User: The target is an integrase catalytic domain-containing protein from Trichonephila.

Target sequence: MQPPFSCIAFQMLQKAYGTVAYLRIELNDRNIISSFVASKGRVAPLKTLSMPRLELMGALLSASLSDKITTALILPVSRFYWTDSSITCYWIKGDFNKHKVFVKNRIKEIQKLSDPKEWRYCKGKDNPADLISRDLPLNDLKNNKIWWHGPKWLTMKQTEWPLFSEPIIETEINNDKLELKKSINV

Starting minibinder: RRIVGVDIVLGVAGSGRNLPEFAELVAESNPEVELEVREVEEEDDDDGDATFIEYTVIYPFEKLLQ

Predicted starting complex, target first:
Amino acid sequence: MQPPFSCIAFQMLQKAYGTVAYLRIELNDRNIISSFVASKGRVAPLKTLSMPRLELMGALLSASLSDKITTALILPVSRFYWTDSSITCYWIKGDFNKHKVFVKNRIKEIQKLSDPKEWRYCKGKDNPADLISRDLPLNDLKNNKIWWHGPKWLTMKQTEWPLFSEPIIETEINNDKLELKKSINV
Amino acid sequence: RRIVGVDIVLGVAGSGRNLPEFAELVAESNPEVELEVREVEEEDDDDGDATFIEYTVIYPFEKLLQ
């Protein structure tokens, strides 16, 4: 047993990824309610994942959860996915063939389970999934309206939803962070 | 009153700490949710086989649609 540090130590310093889902229910009196329906999280494996890879795994988990919820509902539904990762948005909206195998296979599956147009960028403070990573007292969680109902704007008409400025990332992000395949000139 | 539309809205996060403790707090904070903990094995061709601990919290959505 000759590690620089033990595999158990990596799990104890572990990273996780997750998703939270809400049903946004519009009523015939123009009232819109938004309520928690499900959340999933996974503890990352000992083999360290970069932060972008963790966020991509969270997106895949979200697409899978959404598919299961959609299947369980009898009603036709629209789906909206929010991430505070500009890299994740870029990956999901792009061509998976441009990327090395880890990212390629995850984008391919996300695009099979969802439509890239359903994915939107949000700032972290508007992302209720960020609460998964925080140390919250029980009383704070019990009374956390953002956790149990999502951001306030979910109960507004879609035309009133915030328009978050997504950073332009095609030219601003290091190709290594995007895990792009190297070009081979013939 | 009648339902005229339903949307699913999801938030996504990476880099959570304390996920096991957080999932238990969620279940403790709302007795109507159900917590499920599963061991999941997935092949990762880059890194070999991987075992994950997956935490699922579900609210009975039928109550939301009444």

Model: The structures and binding effects that follow are plausible, but they are computed predictions, not measurements.

User: Lysine in place of the binder's Gly5, with alanine in place of Val26: good idea or bad idea for binding?

Model: Good idea; predicted affinity rises, and this becomes the best design so far. Lys5, in the first strand, keeps its backbone hydrogen bond to the target's Glu26 and adds side-chain contact there. That acidic neighbour may suit lysine, although the target's Arg24 is also close. The helix's Ala26 touches less than valine does, so neither substitution clearly earns the credit.

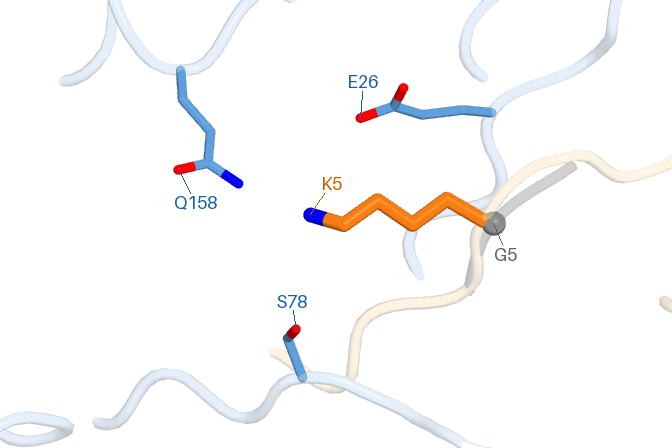
Lysine in place of Gly5 near Glu26 and Ser78, with the old side chain gray, the new one orange and target residues blue. These views use one predicted model apiece and draw its polar contacts as dashes; only those that persist from model to model count as bonds in the text.

User: Is the effect of threonine in place of Val12, leucine in place of Arg17 and phenylalanine in place of Glu43 positive, negative or null?

Model: Null, as modelled, so they are not kept. Threonine, shaped like valine, still fits against the target's Gly58, Ala59 and Trp119 and adds a hydrogen bond to Thr83. Positions 17 and 43 have little contact to lose.

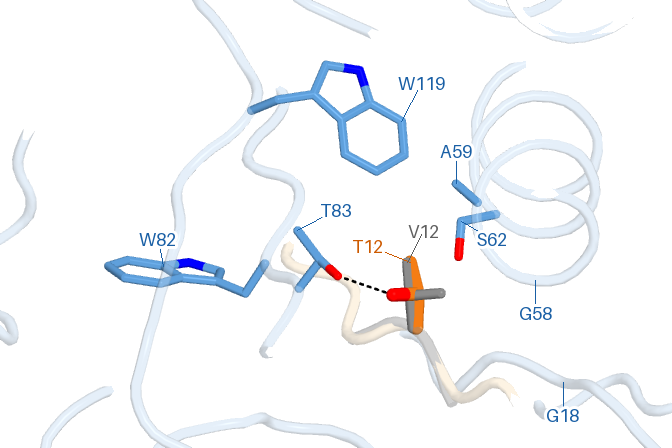
Threonine in place of Val12, beside the target's Gly58, Ala59 and Thr83.

User: Do tyrosine in place of Asp7, alanine in place of Val12 and asparagine in place of Phe61 give the target a stronger partner?

Model: No, a far weaker one is predicted. Tyr7 forfeits a salt bridge to the target's Arg24, Ala12 no longer fills valine's pocket, and Asn61 largely leaves the hydrophobic patch around Val37 and Leu73. Any of these could matter.

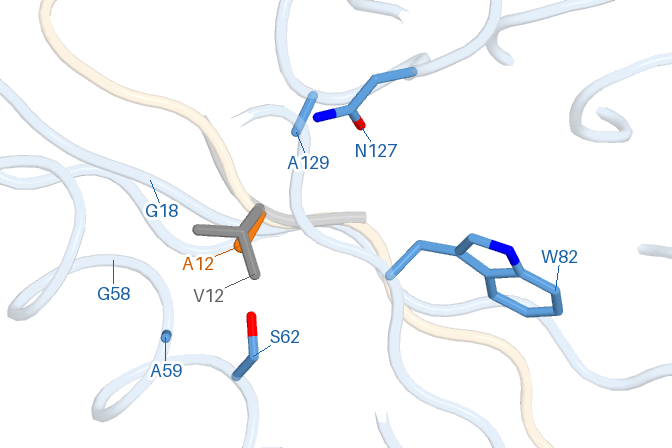
Alanine in place of Val12, near the target's Gly58, Ala59 and Trp82.

User: Comment on whether isoleucine in place of Val9, with alanine in place of Phe61, favours or disfavours binding.

Model: It does neither in the predictions, and is set aside. The longer Ile9 keeps the target's Phe80 and Leu154 and also reaches Arg24 and Trp161, while Ala61 only grazes its patch. The effects may cancel, or both may be small.

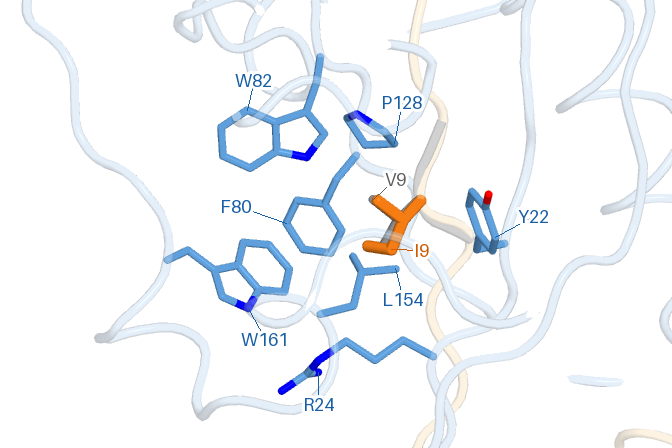
Isoleucine in place of Val9, among the target's Phe80, Leu154 and Trp161.

User: Lysine in place of Val12, tryptophan in place of Pro20 and methionine in place of Glu21: good idea or bad?

Model: Bad idea; predicted binding drops sharply. Lys12 gains a salt bridge to the target's Asp84 but loses Trp119 and a backbone bond to Asn127. A long, charged chain probably suits this snug site poorly. The helix substitutions may contribute, though Trp20 keeps contact with the target's Val43 and Met21 gains Leu138.

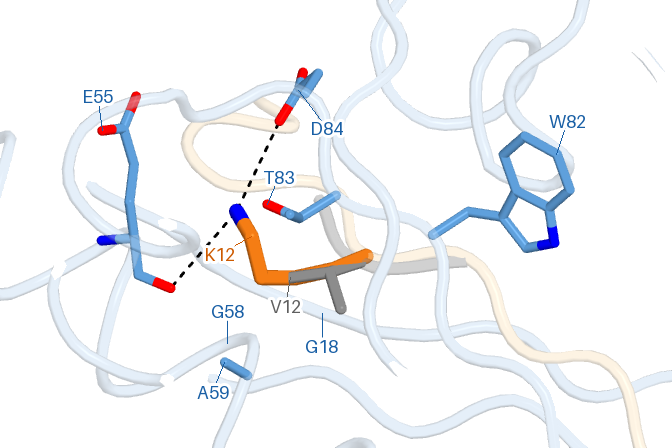
Lysine in place of Val12, near the target's Glu55, Thr83 and Asp84.

User: What is the effect of isoleucine in place of Val9, phenylalanine in place of Ala13 and tryptophan in place of Phe52?

Model: Positive, by prediction, so all three join the best design so far. Ile9 again reaches the target's Trp161. Phe13 extends beyond alanine's contact with Ile132 to Tyr17, Thr19, Ala129 and Ser133. Trp52, in the third strand, adds Lys15, Val43, Leu49 and Met57. Burying more surface plausibly helps, but the individual shares are unknown.

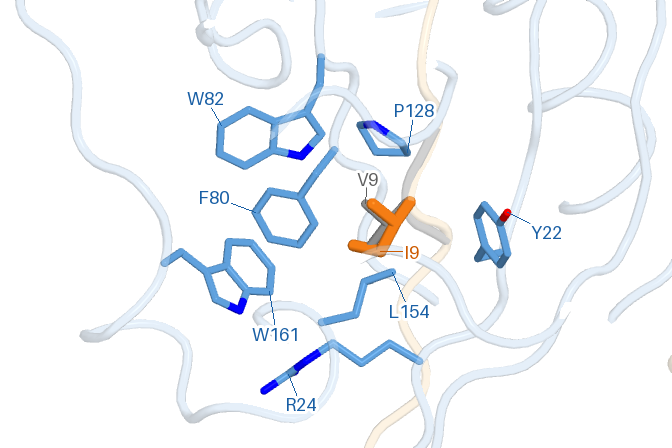
Isoleucine in place of Val9, beside the target's Arg24, Phe80 and Trp161.

User: Does leucine in place of Ile8, with alanine in place of Phe61, make a stronger partner?

Model: No, an equivalent one is expected, so nothing is adopted. Leu8 preserves backbone pairing with the target's Ser78 and Phe80, trading Thr70, Leu73, Val77 and Arg79 for Ser66. Ala61 again sheds contact, suggesting that the ring there is dispensable.

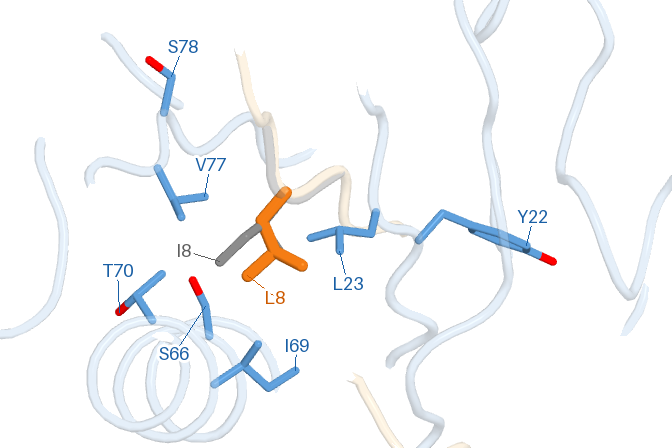
Leucine in place of Ile8, near the target's Ser66, Ile69 and Thr70.

User: Comment on asparagine in place of Arg1, tryptophan in place of Phe13 and serine in place of Asp45.

Model: Together they neither favour nor disfavour modelled binding, and are left out. Trp13 covers phenylalanine's site plus the target's Ala16, and Asn1 hydrogen-bonds to Asp29. Ser45 loses the salt bridge to the target's Arg53, but the binder's Asp46 takes it over, perhaps compensating.

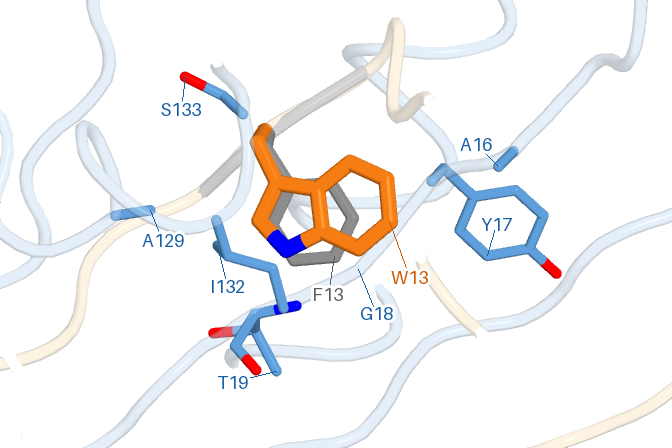
Tryptophan in place of Phe13, among the target's Tyr17, Thr19 and Ile132.

User: Methionine in place of Gly11, with isoleucine in place of Pro20: good idea or bad?

Model: Bad idea; computed affinity falls. Ile20 touches the target's Val43 as proline does. Met11 adds contacts with Trp82, Pro128 and Trp153, yet the binder's Phe13 and Ser15 lose the target's Ser133. A side chain at 11 may nudge its neighbours out of position.

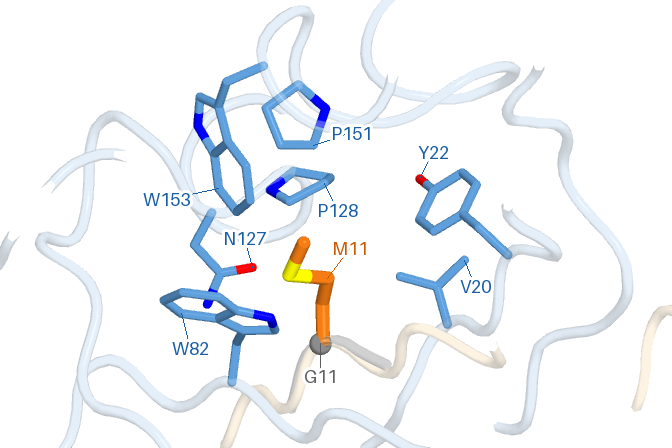
Methionine in place of Gly11, near the target's Trp82, Pro128 and Trp153.

User: Is the effect of leucine in place of Arg1, tryptophan in place of Ile8 and phenylalanine in place of Gly11 positive, negative or null?

Model: Negative, in the predictions. Leu1 loses a backbone bond to the target's Asn28. Trp8 newly reaches Tyr22, Leu23 and Val37, while Phe11 meets Trp82 and Pro128. The binder's Phe13 again loses Ser133, which fits crowding at 11, though Trp8 could also be responsible.

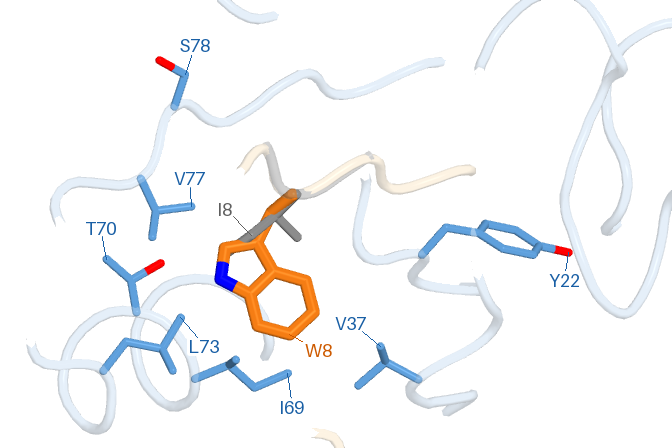
Tryptophan in place of Ile8, among the target's Tyr22, Val37 and Ile69.

User: Do alanine in place of Phe22, asparagine in place of Asp46 and phenylalanine in place of Glu54 make a stronger partner?

Model: No, a much weaker one, as computed. Ala22 all but vacates the helix's hydrophobic seat among the target's Leu131, Ile132, Leu141 and Trp147. Phe54 stays against Lys40 and Arg42 but cannot form glutamate's salt bridges. Both are likelier causes than position 46, which has hardly any contact.

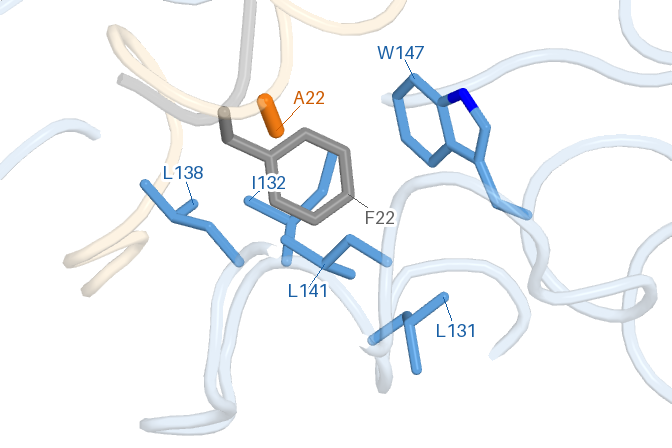
Alanine in place of Phe22, facing the target's Leu131, Leu141 and Trp147.

User: Do methionine in place of Phe13, leucine in place of Ala26 and tryptophan in place of Phe61 favour binding?

Model: They are predicted to disfavour it. Met13 loses the target's Tyr17 and Ser133, perhaps because a flexible chain covers that surface less well than a ring. Leu26 gains Trp148 and Trp61 loses Leu23; their extra bulk could also hurt.

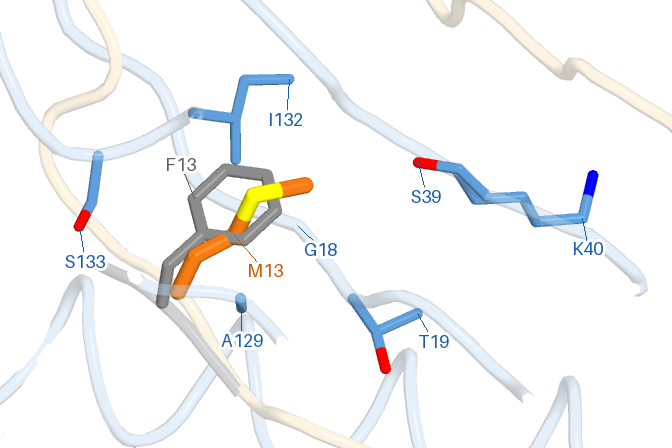
Methionine in place of Phe13, near the target's Thr19, Ala129 and Ile132.

User: Leucine in place of Ile8, with aspartate in place of Pro20: good idea or bad?

Model: Neither, really; predicted binding holds steady, and the best design so far stays. Leu8 again shifts toward the target's Ser66. Asp20 lets go of Val43, suggesting that proline's contact there matters little.

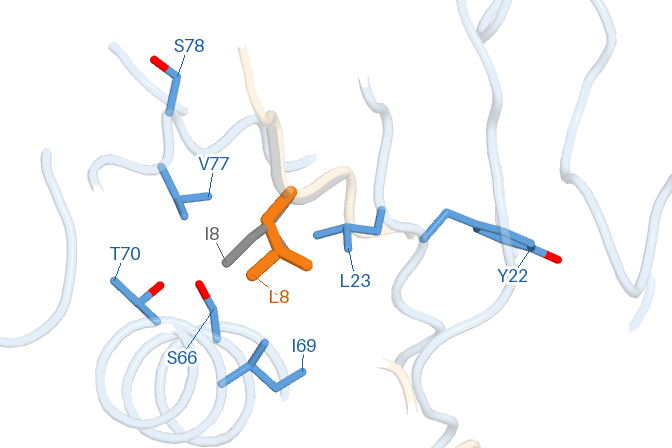
Leucine in place of Ile8, beside the target's Ser66 and Ile69.

User: What is the effect of tyrosine in place of Val6, methionine in place of Leu10 and tryptophan in place of Glu54?

Model: Strongly negative, as modelled. Tyr6 gains the target's Leu23, Ile25 and Leu75, and Met10 gains Thr19, Ser62 and Leu65. Trp54, however, gives up the salt bridges to Lys40 and Arg42. That loss again accompanies a large drop, though crowding in the first strand remains possible.

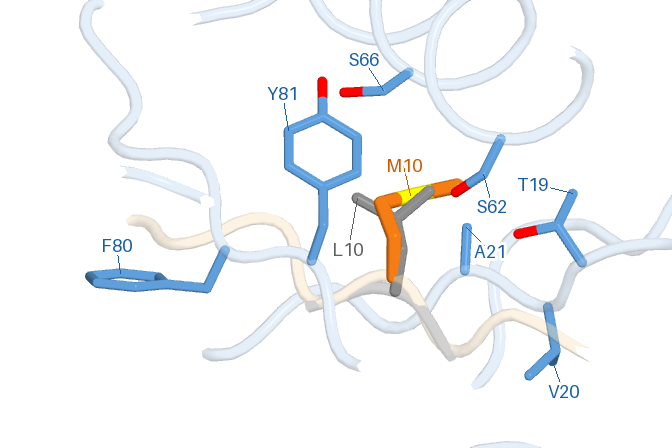
Methionine in place of Leu10, among the target's Ala21, Ser62 and Tyr81.

User: Do leucine in place of Ile8, aspartate in place of Glu43 and isoleucine in place of Leu65 make a stronger partner?

Model: No, the prediction is an equivalent one, so none is retained. These are conservative changes: Leu8 behaves as before, Asp43 keeps the backbone bond to the target's Arg106, and Ile65 settles against Leu73 and Leu75.

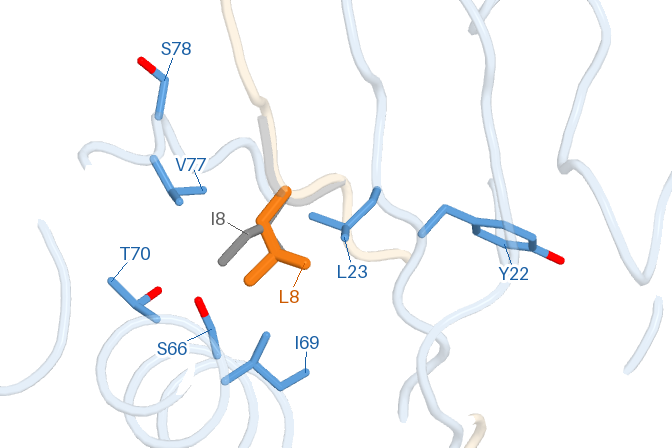
Leucine in place of Ile8, near the target's Ile69, Thr70 and Val77.

User: Comment on phenylalanine in place of Lys5, glutamine in place of Phe22 and methionine in place of Tyr55.

Model: They heavily disfavour predicted binding. Phe5 and Met55 preserve their backbone pairing, though position 5 loses its charge. Gln22 hydrogen-bonds to the target's backbone at Pro128 and Ile132 but loses Leu138 and Leu141. As with alanine, removing the ring from this greasy site is a likely cost.

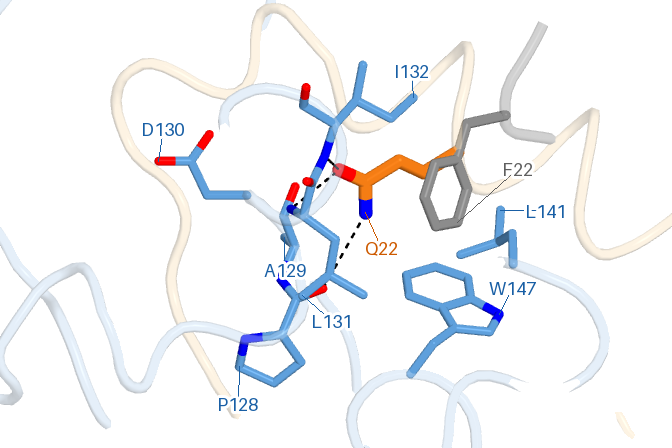
Glutamine in place of Phe22, near the target's Pro128, Ile132 and Trp147.

User: Phenylalanine in place of Ser29, aspartate in place of Thr56 and phenylalanine in place of Val57: good idea or bad?

Model: Bad idea; expected affinity drops. Phe29 loses the target's Leu141 and a hydrogen bond to the Lys142 backbone. Asp56 turns a hydrogen bond with Lys40 into a salt bridge. Phe57 reaches Trp147 as the binder's Ala26 loses it, hinting that the helix is displaced.

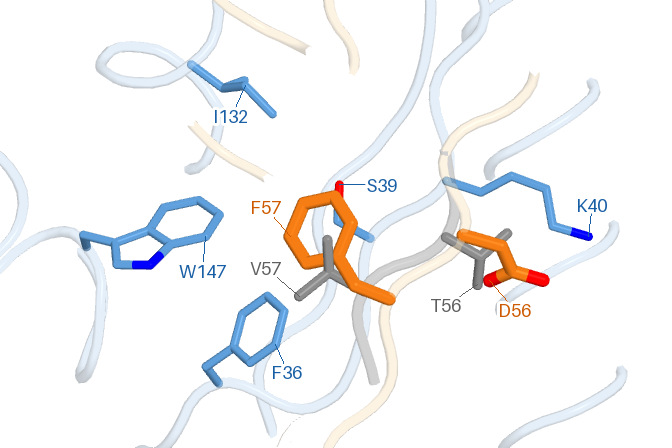
Phenylalanine in place of Val57 and aspartate in place of Thr56, near the target's Phe36, Lys40 and Trp147.

User: Which design is best overall, and what does this target want?

Model: The best predicted binder carries Lys5, Ile9, Phe13, Ala26 and Trp52: RRIVKVDIILGVFGSGRNLPEFAELAAESNPEVELEVREVEEEDDDDGDATWIEYTVIYPFEKLLQ

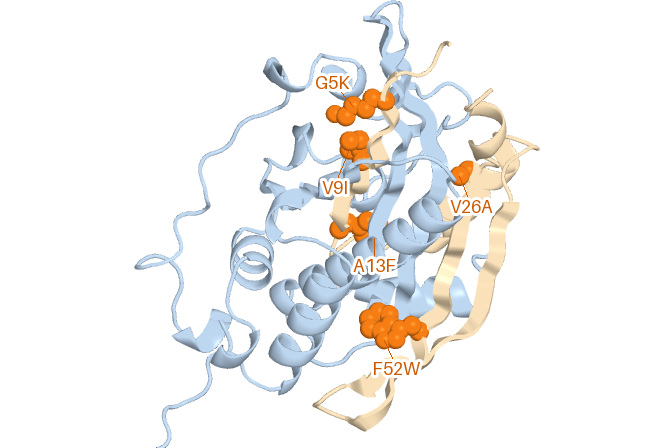
The final complex, with the target pale blue, the binder pale orange and side chains that differ from the start as orange spheres.

The predictions favour a binder whose first and third strands pair with the target's backbone and whose helix covers the hydrophobic patch around the target's Leu141 and Trp147. Since substitutions always come in groups, each position's preference is an inference.

On the binder, they favour glycine at 11, valine or threonine at 12, an aromatic ring at 13, phenylalanine at 22 and glutamate at 54, facing the target's Lys40 and Arg42. Isoleucine at 9 and tryptophan at 52 accompany a predicted gain, as do lysine at 5 and alanine at 26. Position 8 accepts isoleucine or leucine, and 61 tolerates alanine.

They argue against bulk at 11, alanine or lysine at 12, small or polar residues at 22 and aromatics at 54. Extra contact alone is no guide, since several variants that touch more of the target are predicted to bind less well.